# Designing a minibinder against a Spiroplasma YlxR domain

An arginine on an exposed strand marks the binding site of this YlxR domain-containing protein from Spiroplasma. Just before it, the strand carries a run of hydrophobic side chains, with further basic residues nearby. The binder is a 92-residue miniprotein. All structures and effects described here come from computational prediction, not measurement.

Target sequence: MVNKQIILRKDVASNKMYPKQEMIRIVKNNEGQIFIDLSKKANGRGAYLKPDPQAVEKIKKTRALERCLKVKITPEIYDLILKEINDNWD

Starting binder: NTLLIILSDKEDDEDRAERLYNELGGSSFIIIEVDDEEIARRFKRKFRRARSLKDIEDVIRELFKVLGVSDEILELALSRLRNSTRIIMILQ

The binder's second strand pairs with the backbone of target Ile6 and Leu8, and its third and fourth helices cover those side chains and target Met17. Binder Asp13 and Glu14 form salt bridges with the arginine, Arg9. Each variant is built on and compared with the template, the best design so far.

## Glu33Leu

Glu33Leu causes a large predicted loss, and the starting design remains the template. On the second strand, Glu33 hydrogen-bonds through its backbone to target Leu8 and lies against target Arg9. The variant has no reliably modelled pose, so its contacts cannot be read. A purely hydrophobic side chain may be a poor neighbor for the charged arginine.

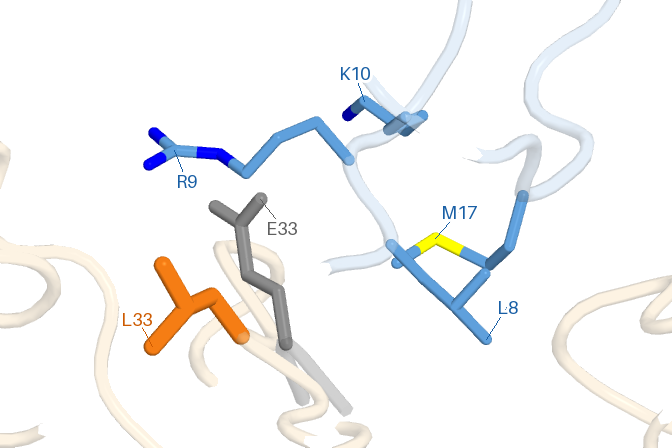
Glu33Leu near target Leu8, Arg9, Lys10 and Met17, with the old side chain in gray, the new one in orange and target residues in blue. Only one of the repeated predictions is pictured each time, with dashes for its possible hydrogen bonds; a bond that most other predictions lack is treated as absent in the text.

## Glu11Gln + Arg80Ile

With Glu11Gln + Arg80Ile, predicted affinity decreases, and the pair is dropped. In a binder loop, Glu11 forms a salt bridge with target Arg25 and a hydrogen bond to Tyr48, whereas neutral glutamine only grazes Arg25. On the fourth helix, Ile80 still rests on target Lys4 and Ile6 but lacks the arginine's hydrogen bonds to the target backbone. Either change could be responsible.

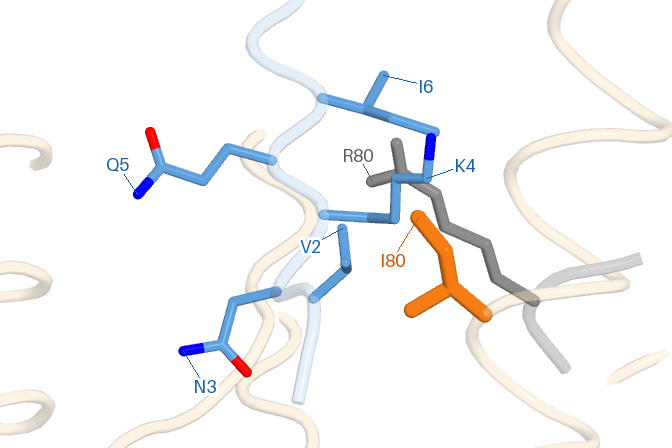
Arg80Ile beside target residues Val2 through Ile6.

## Glu14Met + Leu76Glu

Glu14Met + Leu76Glu ranks far lower and is discarded. The template's Glu14, on the first helix, bridges target Arg9 and Lys20, while Leu76, on the fourth, covers target Ile6. No dependable complex emerges for the variant. Removing a charge from a basic patch and adding one to a hydrophobic patch are both plausible causes.

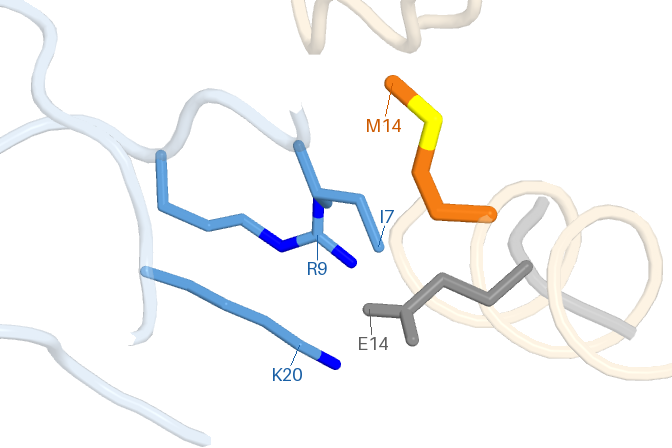
Glu14Met with target Ile7, Arg9 and Lys20.

## Leu91Tyr

Leu91Tyr leaves predicted binding about the same and is not adopted. Neither side chain at this third-strand position makes lasting contact with the target, which probably explains the indifference.

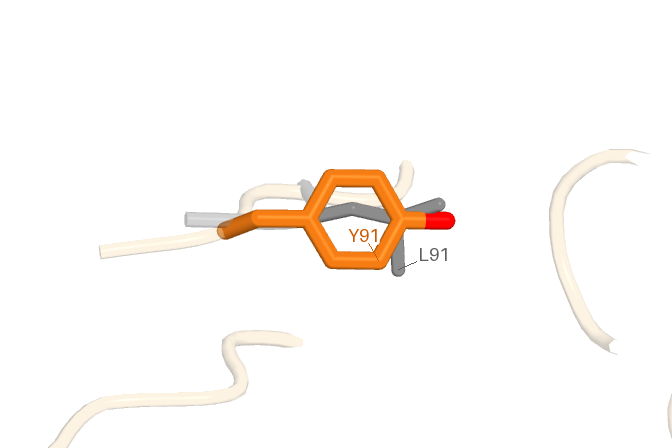
Leu91Tyr, with no target residue near enough to show.

## Arg80Met

Arg80Met gives a predicted gain and becomes the template. Methionine keeps the packing against target Lys4 and Ile6 while giving up hydrogen bonds to the backbone of Asn3 and Lys4, so those bonds appear dispensable. A flexible, uncharged side chain may suit a spot between a hydrocarbon surface and a positive charge better than arginine does.

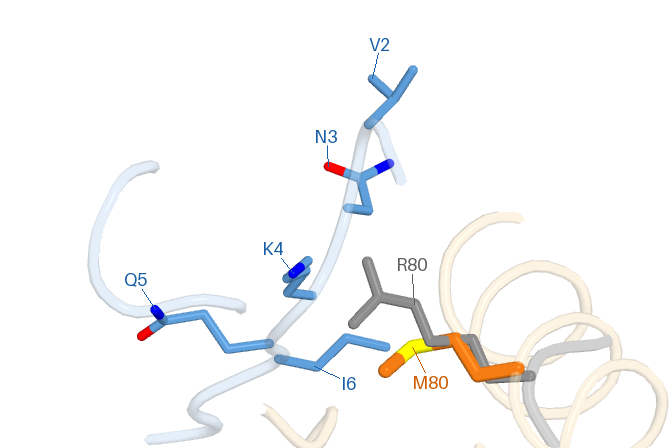
Arg80Met alongside target Val2, Asn3, Lys4, Gln5 and Ile6.

## Ile31Phe + Glu33His

Ile31Phe + Glu33His ranks level with the template, which is retained. Both strand positions keep their backbone hydrogen bonds, with Phe31 lying on target Ile7 and His33 on Arg9, although binder Asp13 loses its salt bridge. Strand pairing uses main-chain atoms, which may explain why it accommodates these different side chains.

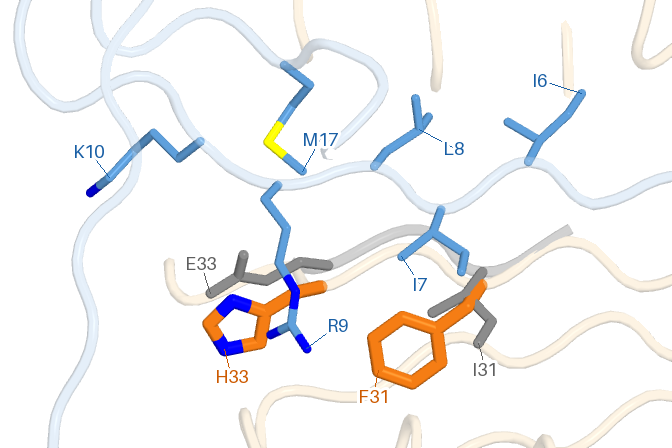
Ile31Phe + Glu33His facing target Ile6 through Lys10 and Met17.

## Glu14Gln + Met80Ser

Glu14Gln + Met80Ser is expected to be a much weaker binder and is set aside. The model cannot place it on the target with confidence. Glutamine has glutamate's shape but lacks the charge that pairs with target Arg9 and Lys20, and serine is probably too short to cover target Lys4 and Ile6. The two effects cannot be separated.

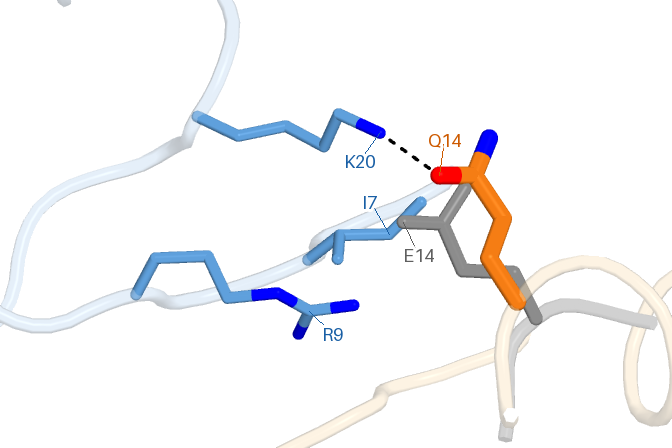
Glu14Gln among target Ile7, Arg9 and Lys20.

## Gly26Ala + Leu67Gly

With Gly26Ala + Leu67Gly, predicted affinity increases, and both mutations enter the template. Loop position 26 has no persistent target contact in either form. At the end of the third helix, Gly67 keeps the backbone hydrogen bond to target Met17 but loses leucine's packing. Binder Ile32 now meets Met17, and Glu33 gains a hydrogen bond to the backbone of target Lys10. Removing bulk may let the strand settle closer, though Ala26 could also contribute.

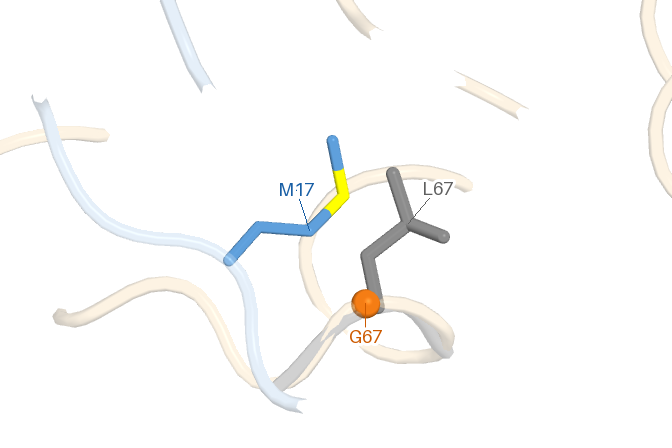
Leu67Gly next to target Met17.

## Asp13Glu

Asp13Glu ranks lower and is not kept. The charge is unchanged, yet the longer side chain on the first helix loses the salt bridge to target Arg9. Neighboring Glu14 also loses its bridge to Arg9 and its packing on Lys20. New salt bridges, from binder Asp15 to target Lys41 and from Glu33 to Arg9, do not make up the difference. Side-chain length seems to matter here as well as charge.

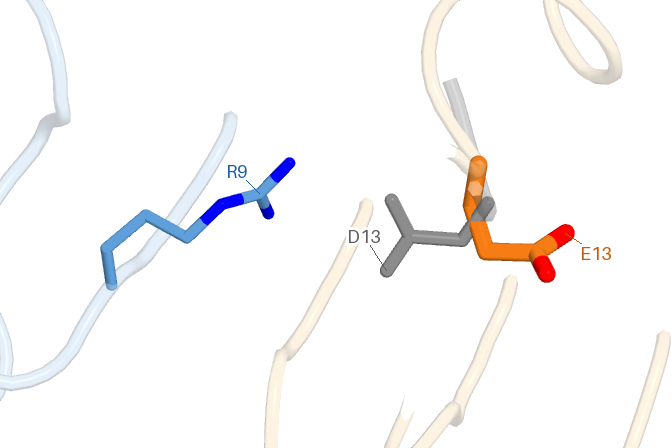
Asp13Glu and target Arg9.

## Asp13Glu + Phe64Tyr

Asp13Glu + Phe64Tyr produces a large predicted loss, so the template stands. No trustworthy pose remains. Since Asp13Glu alone is less damaging, tyrosine probably adds to the harm. Phe64, on the third helix, sits against target Leu8, where an added hydroxyl may lack room or a hydrogen-bonding partner.

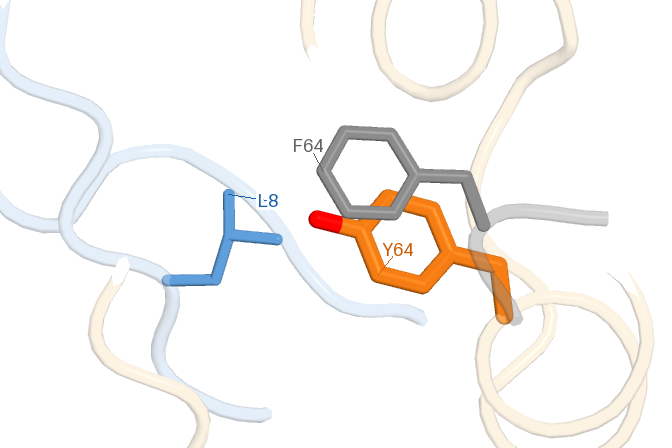
Phe64Tyr beside target Leu8.

## Tyr21Asn

Tyr21Asn has no appreciable effect on predicted affinity and is not carried forward. The tyrosine, on the first helix, has no regular partner on the target, and asparagine only brushes target Asn3. The position appears peripheral.

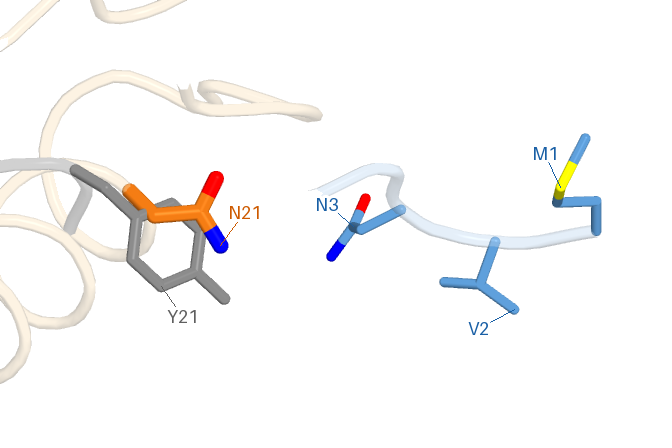
Tyr21Asn near target Met1, Val2 and Asn3.

## Lys10Gln + Gly67Ser

For Lys10Gln + Gly67Ser, predicted binding is weaker, and the template is unchanged. Binder loop position 10 has only marginal contact with target Arg9 before and after. Ser67 keeps the backbone hydrogen bond and packs against target Met17, while binder Ile32 loses its contact there. This fits the idea that a side chain at 67 competes with the strand for Met17, although the mutation is not tested alone.

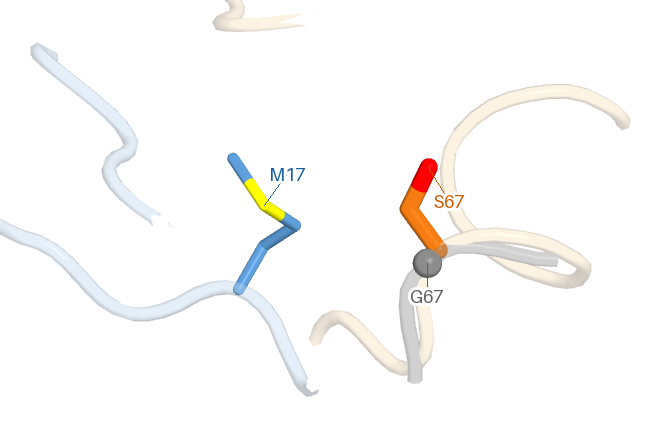
Gly67Ser against target Met17.

## Asp35Ser + Phe64Met

Asp35Ser + Phe64Met ranks far below the template and is abandoned. Its placement on the target is too uncertain to interpret. Serine cannot reproduce the salt bridge from loop residue Asp35 to target Lys10, and methionine replaces the flat ring over target Leu8 with a flexible chain. Either or both may matter.

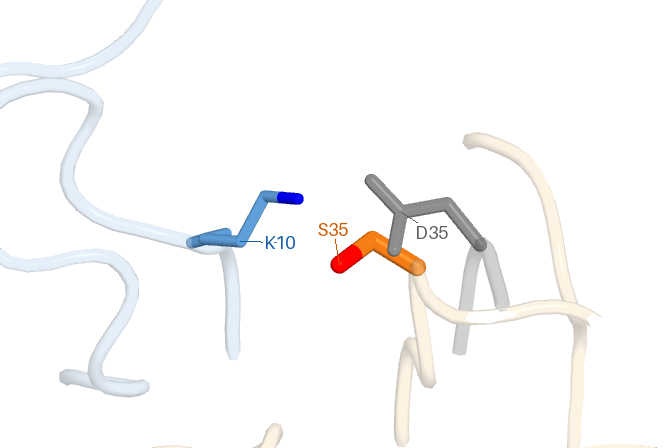
Asp35Ser near target Lys10, with the variant superimposed on the template's pose.

## Phe29Leu + Leu76Met

Phe29Leu + Leu76Met is predicted to bind about as well as the template, which stays in place. Leu29 preserves the strand's backbone bonds to target Lys4 and Ile6 but loses the ring's packing on Gln5 and Ile7. Met76 covers target Ile6 as leucine does. Binder Glu33 replaces Asp13 in a salt bridge to Arg9, and such exchanges may roughly cancel.

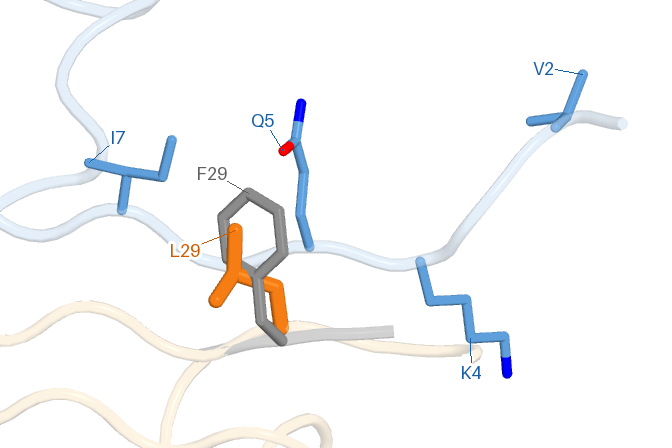
Phe29Leu with target Val2, Lys4, Gln5 and Ile7.

## Gly68Pro

With Gly68Pro, predicted affinity decreases sharply, and the glycine is kept. This residue, in the loop after the third helix, only skims target Lys16 and Met17. Proline takes over the backbone hydrogen bond to Met17 that Gly67 loses. That swap hardly explains so large an effect, but proline's rigid ring may distort a turn that glycine adopts easily.

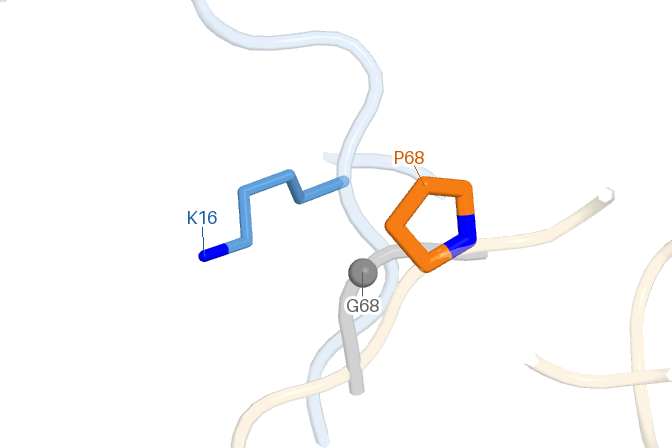
Gly68Pro close to target Lys16.

## Ile32Val + Glu33Arg

Ile32Val + Glu33Arg is expected to be a stronger binder and becomes the template. Val32 maintains the contact with target Met17. Arg33 keeps the backbone pairing with Leu8 and lies against Arg9 despite their like charges, but loses the hydrogen bond to target Lys10. Elsewhere, binder Ile73 reaches target Ile6, and Glu11 exchanges its hydrogen bond to Tyr48 for one to the Gly46 backbone. These contacts offer no clear explanation, and neither mutation can take sole credit.

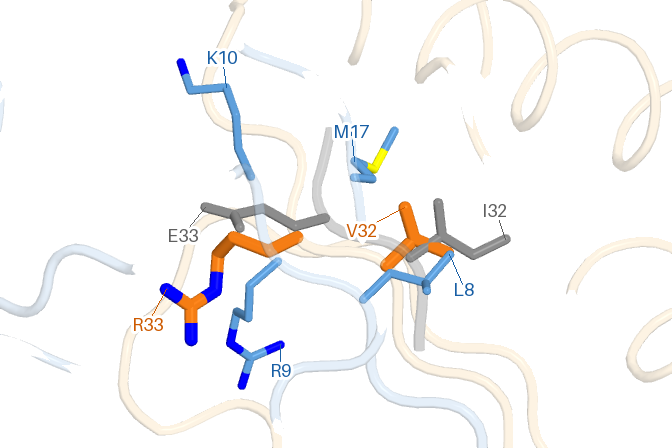
Ile32Val + Glu33Arg opposite target Leu8, Arg9, Lys10 and Met17.

## Arg33Leu

Arg33Leu weakens predicted binding, so arginine stays. Leucine retains the backbone bond to target Leu8 and the packing on Arg9, while binder Glu11 switches back from Gly46 to Tyr48. Removing the like-charge pair therefore brings no net benefit. Leucine ranks below both glutamate and arginine in their respective templates, suggesting that this position prefers a polar tip of either charge.

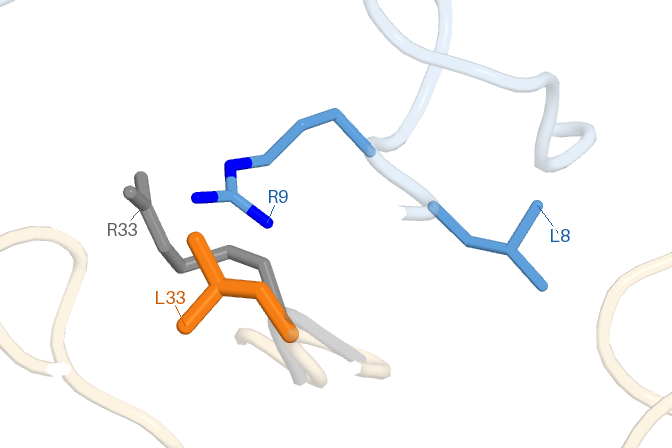
Arg33Leu beside target Leu8 and Arg9.

## Ile31Met + Ala77Glu

Ile31Met + Ala77Glu brings a large predicted loss and is rejected. The variant finds no convincing pose. Ile31 pairs with the target strand and covers Ile7, while Ala77, on the fourth helix, just reaches target Ile6. Methionine may support the strand less well, or glutamate may crowd a charge against the hydrophobic patch.

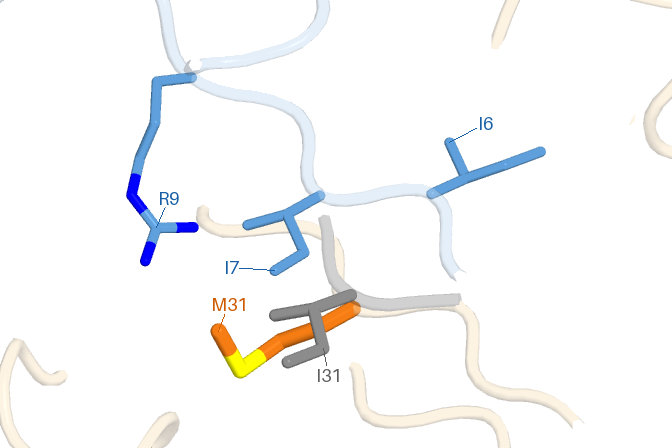
Ile31Met near target Ile6, Ile7 and Arg9, with the variant overlaid on the template's pose.

## Glu11Leu + Asp13Thr

For Glu11Leu + Asp13Thr, predicted binding is much weaker, and the template is retained. Neither new residue holds a contact with the target. The salt bridges to target Arg25 and Arg9 disappear, along with the hydrogen bond to Gly46. Their combined loss is the likely cause.

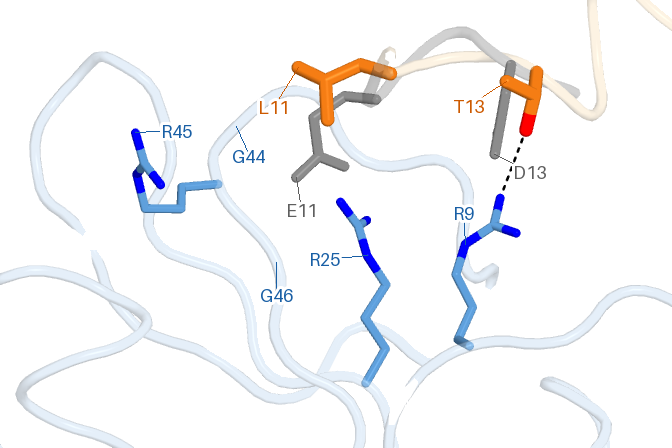
Glu11Leu + Asp13Thr with target Arg9, Arg25, Gly44, Arg45 and Gly46.

## What the target asks of a binder

The best design carries Gly26Ala + Ile32Val + Glu33Arg + Leu67Gly + Arg80Met. It ranks far higher than the starting design and has a confidently modelled interface.

Final binder: NTLLIILSDKEDDEDRAERLYNELGASSFIIVRVDDEEIARRFKRKFRRARSLKDIEDVIRELFKVGGVSDEILELALSMLRNSTRIIMILQ

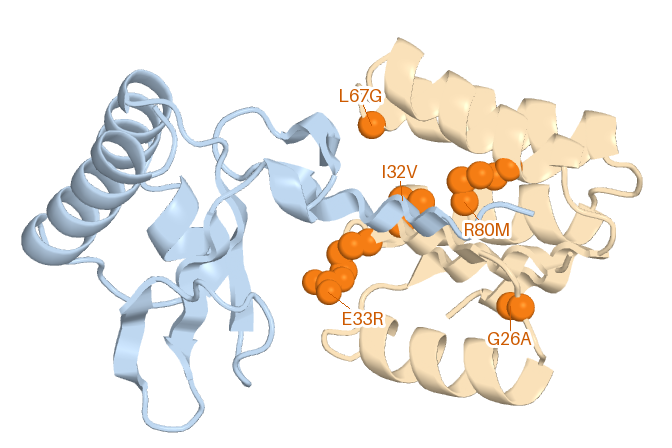
The final complex, with the target in pale blue, the binder in pale orange and side chains that differ from the start as orange spheres.

The predictions favor a binder strand, residues 29 to 33, that pairs with the backbone of target Lys4, Ile6 and Leu8. Its side chains have some latitude, with hydrophobic residues at 29 to 32 and a polar one at 33 preferred. Around it, they favor nonpolar cover: Phe64 on target Leu8, Leu76 or Met76 on Ile6, and Met80 on Lys4 and Ile6. Glycine at 67 appears to leave room for target Met17, and glycine at 68 is preferred to proline.

The predictions also favor acidic partners for the target's basic residues: Glu11 for Arg25, the short Asp13 for Arg9, Glu14 for Arg9 and Lys20, and Asp35 for Lys10. Every variant that neutralizes one of these ranks lower, although each carries a second mutation. The changes to avoid are leucine at 33, a longer acid at 13 and proline at 68 and, on the less direct evidence of paired mutations, removing these acids, replacing Phe64 or placing glutamate near target Ile6.